# Fitting a nanobody to an acidic site on a PD-(D/E)XK endonuclease-like protein

A surface that mixes glutamates with aromatic and aliphatic side chains poses a double problem: a binder has to cover the nonpolar groups while leaving the carboxylates either in water or with suitable partners. That was the chemistry of this largely helical site on a PD-(D/E)XK endonuclease-like domain-containing protein, and the binder was a 125-residue nanobody (VHH). All structures and outcomes here were computed predictions, and none was tested experimentally.

Target sequence: MIETRYNYTELKRRSVEGQRLYTCPDGNAVPSVTTILDKTKPEEKKQALMKWRRSVGEQKAQQIVTEAANRGTRMHKYLEDHINGETLKESVTNPYAQQSLDMAKIVIKEGLKHVDEFWGTEVALYFPEIYAGTTDCVGIHQGEGAILDFKQSNKPKKREWIEDYFLQLAAYAEAHNEVHGTDIRKGVVLMCTKDYQYQEFISEGAEFEMWRTLWWQRVEEYYKKYR

Starting binder: EVQLVESGGGLVQPGGSLRLSCAASGFPFKFYLMSWVRQAPGKGLEWVATIGRTGRKKYYVDSVKGRFTISRDNAKKSLYLQMNSLRAEDTAVYYCARNTFSTLGIFDVRGILHRGQGTLVTVSS

The two are predicted to dock like this:
Amino acid sequence: MIETRYNYTELKRRSVEGQRLYTCPDGNAVPSVTTILDKTKPEEKKQALMKWRRSVGEQKAQQIVTEAANRGTRMHKYLEDHINGETLKESVTNPYAQQSLDMAKIVIKEGLKHVDEFWGTEVALYFPEIYAGTTDCVGIHQGEGAILDFKQSNKPKKREWIEDYFLQLAAYAEAHNEVHGTDIRKGVVLMCTKDYQYQEFISEGAEFEMWRTLWWQRVEEYYKKYR
Amino acid sequence: EVQLVESGGGLVQPGGSLRLSCAASGFPFKFYLMSWVRQAPGKGLEWVATIGRTGRKKYYVDSVKGRFTISRDNAKKSLYLQMNSLRAEDTAVYYCARNTFSTLGIFDVRGILHRGQGTLVTVSS
Repeated sequence: MIETRYNYTELKRRSVEGQRLYTCPDGNAVPSVTTILDKTKPEEKKQALMKWRRSVGEQKAQQIVTEAANRGTRMHKYLEDHINGETLKESVTNPYAQQSLDMAKIVIKEGLKHVDEFWGTEVALYFPEIYAGTTDCVGIHQGEGAILDFKQSNKPKKREWIEDYFLQLAAYAEAHNEVHGTDIRKGVVLMCTKDYQYQEFISEGAEFEMWRTLWWQRVEEYYKKYR
Repeated sequence: EVQLVESGGGLVQPGGSLRLSCAASGFPFKFYLMSWVRQAPGKGLEWVATIGRTGRKKYYVDSVKGRFTISRDNAKKSLYLQMNSLRAEDTAVYYCARNTFSTLGIFDVRGILHRGQGTLVTVSS
């Protein structure tokens, strides 16, 4: 049940020397939001990730990351199908697909009930000449324009652990506002754990303005180092 | 270091025009909102105009709407203010200002982080 309010254009992706780039409609190639965040990640967080990988073992850590990525991809597809008007099956035979389906149903039941309008899914967004990316969903959440992001997680998250998600939401809002003339000032993370716990994190008001400012600082840092 | 250097001020008769320029250096100009602010003799700072990062979105104080046009050239790292139909009350020192707020509608001086030395505009018979 998508309300066609804006014309969203597909963007062509490519990898150059390990960096993901988008080709914008004006022909410029720009880094992705996730590339900017990865390349400007604080050293403390890099060290914490390395410690986790060492404590678990590299092979096991990679298995965990891969399983999470696949689970998330399947959950996102079910959510996208639902938003596009498809009726989700009651069950499937593949137990991994069944888990992702059950997670998607929880996000629908607990989170999407607060979405008043859906403007698009898998929406490519760009800020001219500077960055681009793809957001899960854009629409009206509890009466306000919002960037919506669906997340699978292996365990419940604390708000202080997911600052990069809030930066992503701000980046996508800035891009949507620049290209489409909107005034989106809200971001929502709709998260379901692999054990079917639902969490919702909202960035709005003064906090959203903080993440918007911090996002542009990360952009400046990225271009200083890598351009 | 952030440097903002204004130019183009001068003496002009009422109804005349001036174009102010601002050369920016020491920061990635295209990542910032830019503003013009002014200070009339014996008065506080007054916000005049703000322009978005790409130059598309432009905002003006009501007293200058239709007379002033803000613009930017990101390749030249330059900010401009075209002032037409000048009035005596436009007499002020005009400052180019850098702003890091991403909130639309920044309409006062509280969001100004850096400004230049200013250029004097005098509108007088």

Residues are numbered sequentially along each chain, not by an antibody scheme. In the starting model, the binder's CDR1 loop lay against target Ile130 and the helix carrying Glu220 and Tyr223. CDR2 met target Phe127, Glu174, Glu178 and Trp216, while CDR3 reached target Glu209 and Arg212. Each variant made one replacement in the best design so far, the incumbent, and was compared with it.

## S102Y

Taken on its own, S102Y appeared to disfavor predicted binding. Binder Ser102, in CDR3, had rested against target Arg212. With tyrosine there, the binder could not be placed reliably, so no new contacts could be read. The phenol ring may have needed more room than this position offered.

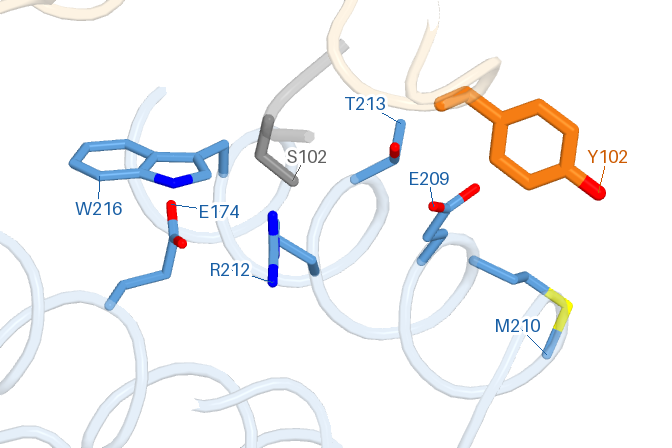
S102Y laid onto the earlier design's pose, with the old side chain in gray, the new one in orange and target residues, including Glu209, Arg212 and Trp216, in blue. Throughout, dashed lines are the polar contacts of just the one model drawn; the description keeps to bonds found in a majority of the models.

## T103E

The T103E variant was predicted to be a weaker binder than the incumbent. Binder Thr103, in CDR3, had touched target Glu209 and hydrogen-bonded to it, whereas the variant had no dependable pose. Exchanging a hydroxyl for a carboxylate plausibly turned that pairing into a repulsion.

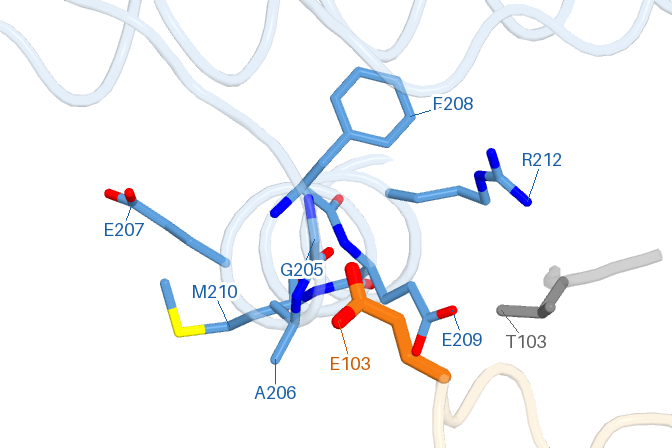
T103E laid onto the earlier design's pose, near target Glu207, Glu209 and Arg212.

## S102N

Carrying S102N, the binder underperformed the incumbent in modelled binding. The complex became too uncertain to show what replaced the contact between binder Ser102 and target Arg212. Asparagine is polar like serine but larger, so this result and the tyrosine one together suggested a size limit.

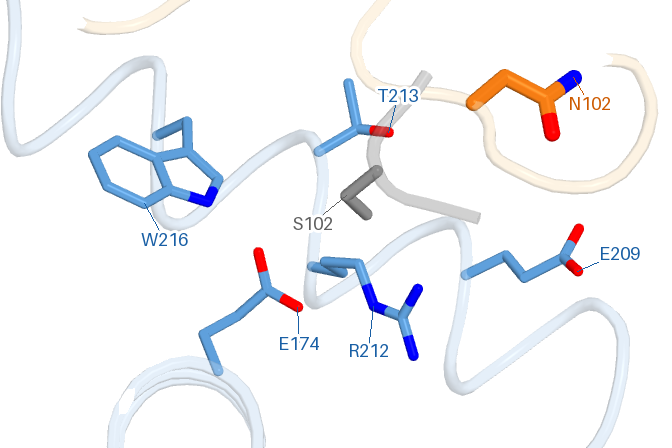
S102N laid onto the earlier design's pose, near target Glu209, Arg212 and Thr213.

## Y32R

Against the target, the Y32R variant was predicted to perform worse than the incumbent. Binder Tyr32, in CDR1, had lain against target Glu220 and formed a hydrogen bond with it. Arginine can pair with glutamate in principle, but no credible pose emerged. A complementary charge was apparently no substitute for a rigid ring bearing a hydroxyl.

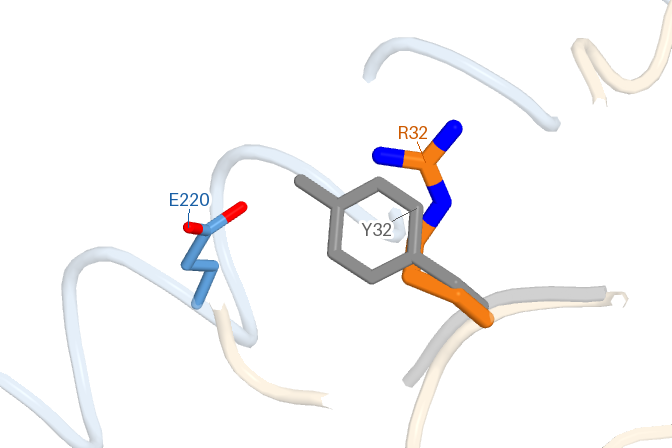
Y32R laid onto the earlier design's pose, beside target Glu220.

## F31Y

The computed binding outcome for F31Y, relative to the incumbent, was a loss. Binder Phe31, in CDR1, had nestled among target Ile130, Val219, Glu220 and Tyr223, and the variant's placement was unresolved. The added hydroxyl may have crowded this mostly nonpolar patch or shed water without finding a partner.

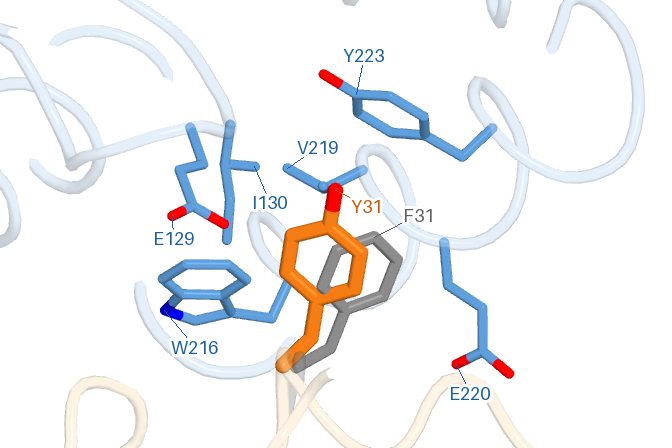
F31Y laid onto the earlier design's pose, among target Ile130, Val219, Glu220 and Tyr223.

## S102G

By itself, S102G appeared binding-neutral in the prediction, and the starting design remained the incumbent. Where the binder's serine had leaned on target Arg212, glycine only grazed target Glu209, and neighboring binder Thr103 lost its hydrogen bond to that glutamate. Since removing the side chain was tolerated and enlarging it was not, smallness seemed to matter more than the serine hydroxyl.

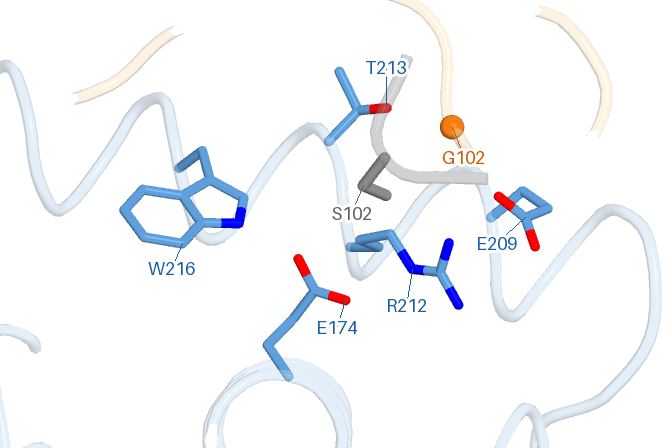
S102G with target Glu209, Arg212, Thr213 and Trp216.

## F31L

The F31L variant was predicted to be a far stronger binder than the incumbent, and it was carried forward. Binder Leu31 met the same target residues as phenylalanine had: Ile130, Val219, Glu220 and Tyr223. The contacts changed around it. Binder Lys30 gained a hydrogen bond to the backbone of target Glu129 and a contact with target Tyr223, while binder Pro28 shifted from target Glu220 to Lys224. Binder Arg53 lost its salt bridge to target Glu174.

A smaller, branched hydrophobe may have let CDR1 settle more favorably, a reading that also fitted the loss with the bulkier tyrosine.

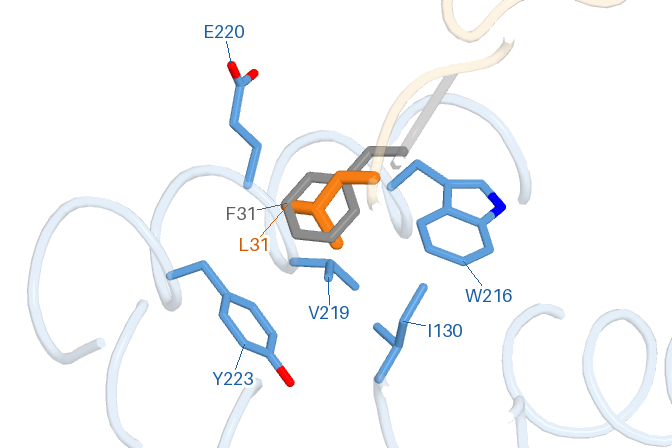
F31L with target Ile130, Val219, Glu220 and Tyr223.

## R53S

With R53S, the binder fell far short of the new incumbent in predicted binding. Binder Arg53, in CDR2, had lain against target Phe127, Ile130 and Trp216. The serine variant gave no trustworthy pose, and so short a side chain probably could not span that nonpolar surface.

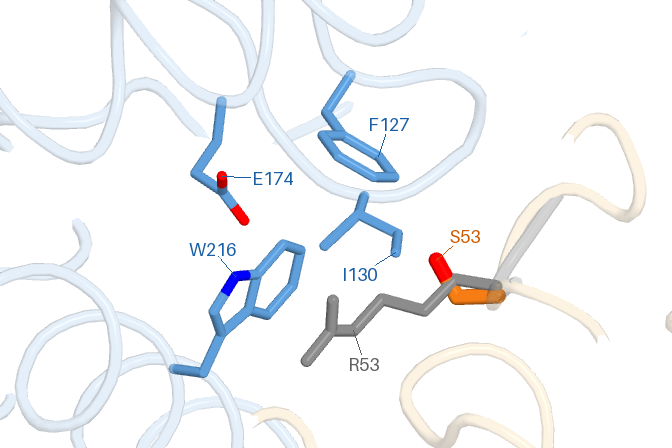
R53S laid onto the earlier design's pose, near target Phe127, Ile130, Glu174 and Trp216.

## R53F

Against the target, the R53F variant performed far worse than the incumbent in the model. Phenylalanine might seem suited to the arginine's partners, target Phe127, Ile130 and Trp216, yet the binder found no well-defined position. Nonpolar bulk alone was apparently insufficient.

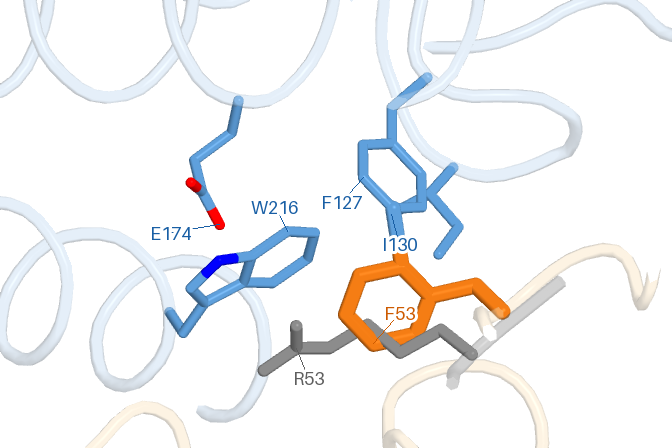
R53F with target Phe127, Ile130, Glu174 and Trp216.

## R53V

For R53V, the predicted binding outcome against the incumbent was a large loss. No reliable arrangement replaced the one in which binder Arg53 covered target Phe127, Ile130 and Trp216. Valine branches close to the backbone and offers neither arginine's reach nor its charge, either of which could have mattered.

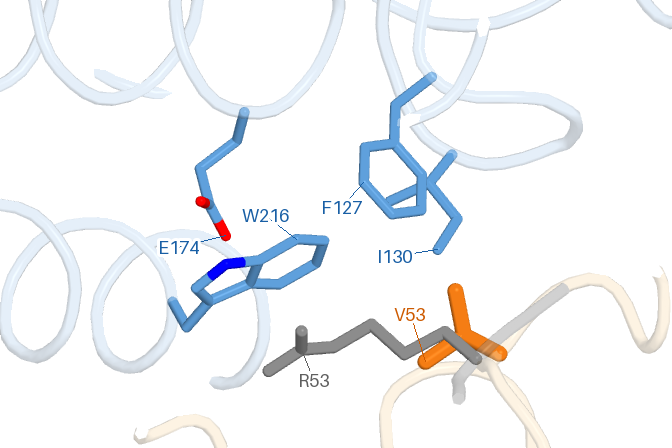
R53V with target Phe127, Ile130, Glu174 and Trp216.

## R53N

Taken alone, R53N appeared to disfavor modelled binding strongly. The pose was again uncertain, leaving no evidence that an amide could take over the contacts with target Phe127, Ile130 and Trp216.

The incumbent lacked the salt bridge to target Glu174, so breaking that bond could not explain the losses at binder position 53. More likely, arginine supplied a useful combination: length, a flat cationic group suited to aromatic neighbors, and a charge that complemented the acidic surroundings.

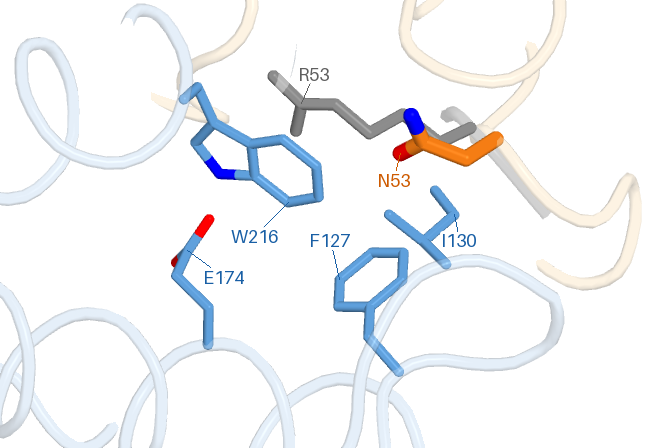
R53N with target Phe127, Ile130, Glu174 and Trp216.

## Y32P

The Y32P variant was computed to bind more weakly than the incumbent. Proline kept no lasting contact with the target, giving up both the packing and the hydrogen bond between binder Tyr32 and target Glu220. A new contact between binder Pro28 and target Tyr223 did not make up the difference. As with arginine, losing the phenol was a likely cause, though proline may also have constrained the loop.

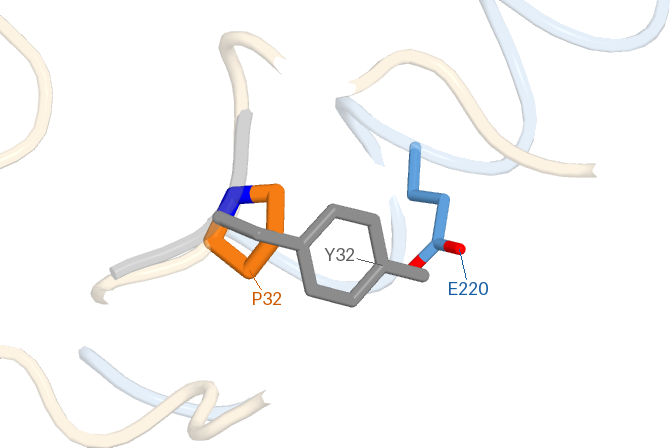
Y32P beside target Glu220.

## K30R

The binder carrying K30R underperformed the incumbent by a wide margin in predicted binding. Binder Lys30, in CDR1, had hydrogen-bonded to the backbone of target Glu129 and rested on target Tyr223. Arginine merely brushed those residues and target Ile130. Contacts also disappeared between binder Pro28 and target Lys224, and between binder Phe101 and target Gln217. Because the charge was unchanged, the broader guanidinium group probably fitted poorly where lysine's compact amine had sat.

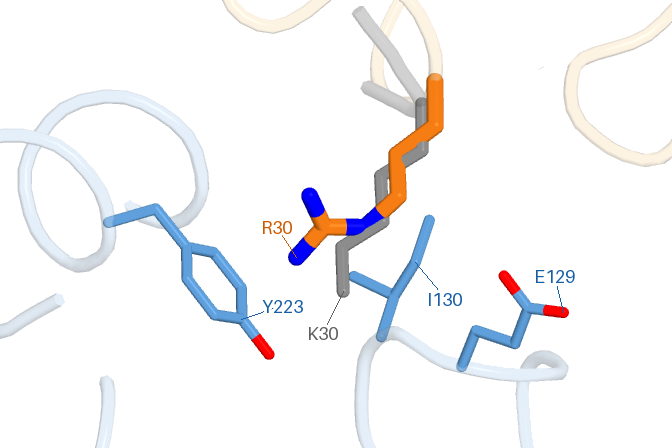
K30R with target Glu129, Ile130 and Tyr223.

## D108S

Against the target, the D108S variant was predicted to perform better than the incumbent, and the replacement was kept alongside F31L. Neither aspartate nor serine at this CDR3 position made a persistent target contact. Elsewhere, binder Arg53 regained its salt bridge with target Glu174, and binder Phe101 came against target Thr213. Direct contacts at position 108 did not explain the gain. Removing a negative charge may have eased repulsion from the acidic target or altered how CDR3 sat.

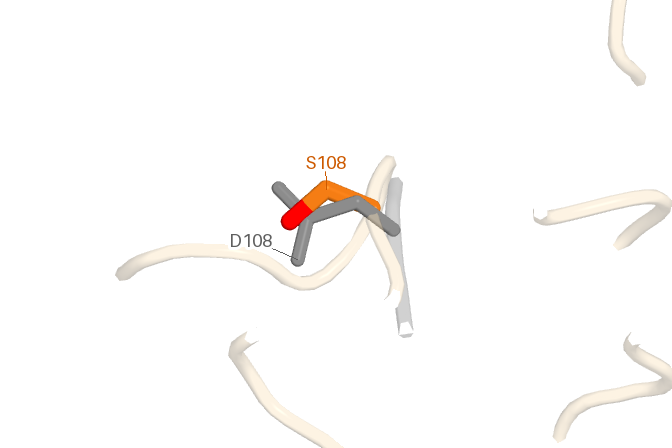
D108S, with no target residue near enough to be drawn.

## P28I

The modelled binding outcome for P28I, compared with the incumbent, was a gain, making F31L+D108S+P28I the new incumbent. Just before this replacement, binder Pro28 in CDR1 had contacted target Glu220 and Lys224. Isoleucine lay against target Tyr223 and Lys224, while binder Leu31 gave up its own contact with that tyrosine. The branched hydrocarbon plausibly suited the aromatic ring and the lysine's aliphatic stem, although releasing proline's backbone constraint could also have helped.

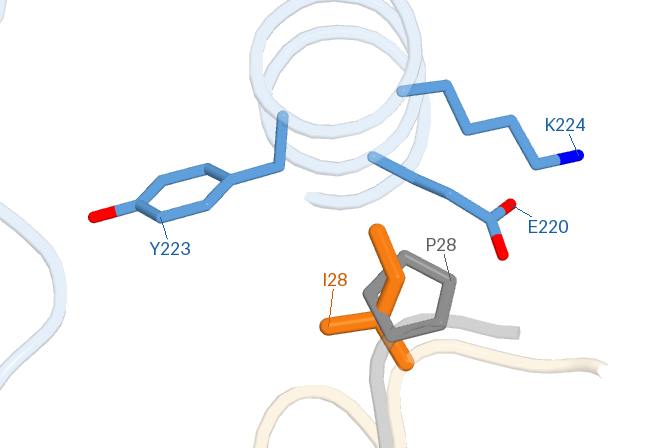
P28I with target Glu220, Tyr223 and Lys224.

## F107E

On its own, F107E appeared neutral for predicted binding and was not retained. Neither side chain at this CDR3 position engaged the target consistently, which fitted the tolerance of so large a chemical change. Adding an acid beside binder position 108 had no evident cost, so net charge alone seemed an incomplete explanation for the D108S gain.

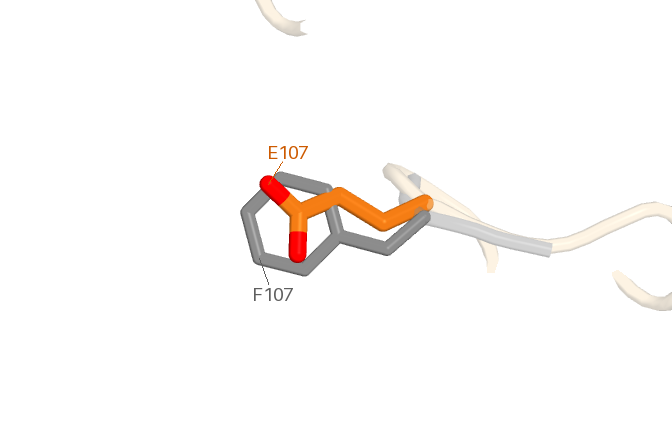
F107E, with no target residue near enough to be drawn.

## K30N

The K30N variant was predicted to be a far weaker binder than the incumbent. Binder Lys30 had reached the backbone of target Glu129 with a hydrogen bond while lying along target Ile130 and Tyr223. Asparagine made only glancing contact with Glu129 and Ile130. Binder Arg56 also lost its hydrogen bond to the backbone of target Glu178, although binder Thr103 gained one to target Arg212. Asparagine was probably too short, and together with K30R it pointed to a need for lysine's particular length and tip.

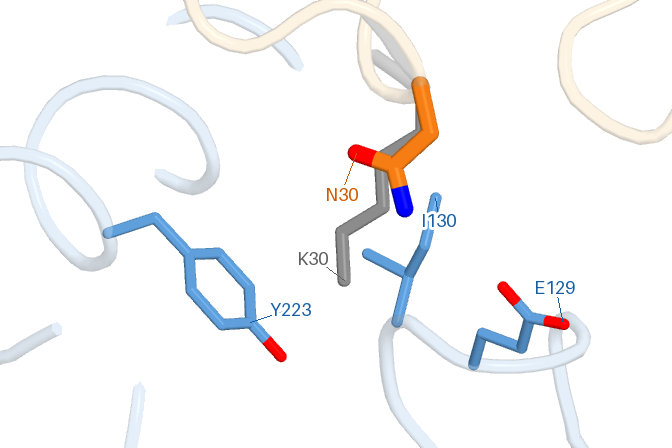
K30N with target Glu129, Ile130 and Tyr223.

## P28I+F31L+D108S

The best design overall carried P28I+F31L+D108S. It ranked far above the start in predicted binding, and its interface was modelled with confidence.

Final binder: EVQLVESGGGLVQPGGSLRLSCAASGFIFKLYLMSWVRQAPGKGLEWVATIGRTGRKKYYVDSVKGRFTISRDNAKKSLYLQMNSLRAEDTAVYYCARNTFSTLGIFSVRGILHRGQGTLVTVSS

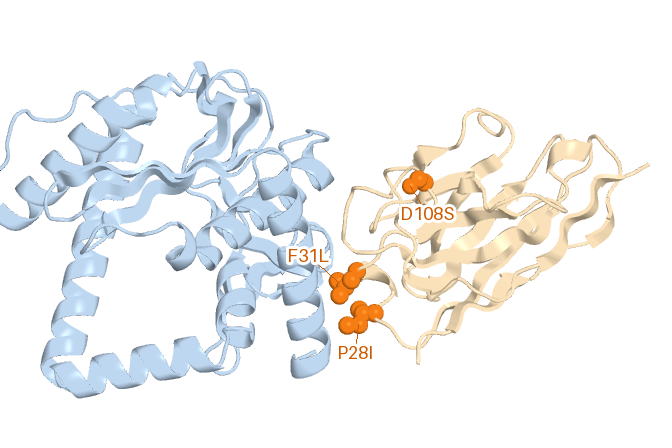
The whole final complex, with the target in pale blue, the binder in pale orange and the side chains of P28I+F31L+D108S as orange spheres.

## What the predictions favored at this site

In CDR1, the predictions favored aliphatic side chains on the nonpolar patch: binder Leu31 against target Ile130, Val219 and Glu220, and binder Ile28 against target Tyr223 and Lys224. Beside them, they favored binder Lys30 for reaching the backbone of target Glu129, and binder Tyr32 for pairing with target Glu220.

In CDR2, binder Arg53 was preferred to every alternative tried, lying on target Phe127 and Trp216 and forming a salt bridge with target Glu174. Binder Thr54 and Arg56 hydrogen-bonded to target Glu178, and in CDR3 binder Phe101 covered target Thr213, Trp216, Gln217 and Glu220, but these positions were never varied. Elsewhere in CDR3, the predictions favored a very small residue at 102, threonine at 103 facing target Glu209, and serine over aspartate at 108, away from direct contact.

The binder choices to avoid, on this computed evidence, were aromatic rings at 31, larger side chains at 102, an acid at 103, and giving up Lys30, Tyr32 or Arg53. Despite the site's acidity, arginine lowered predicted binding at both 30 and 32, so positive charge seemed useful only where the side chain's shape also fitted.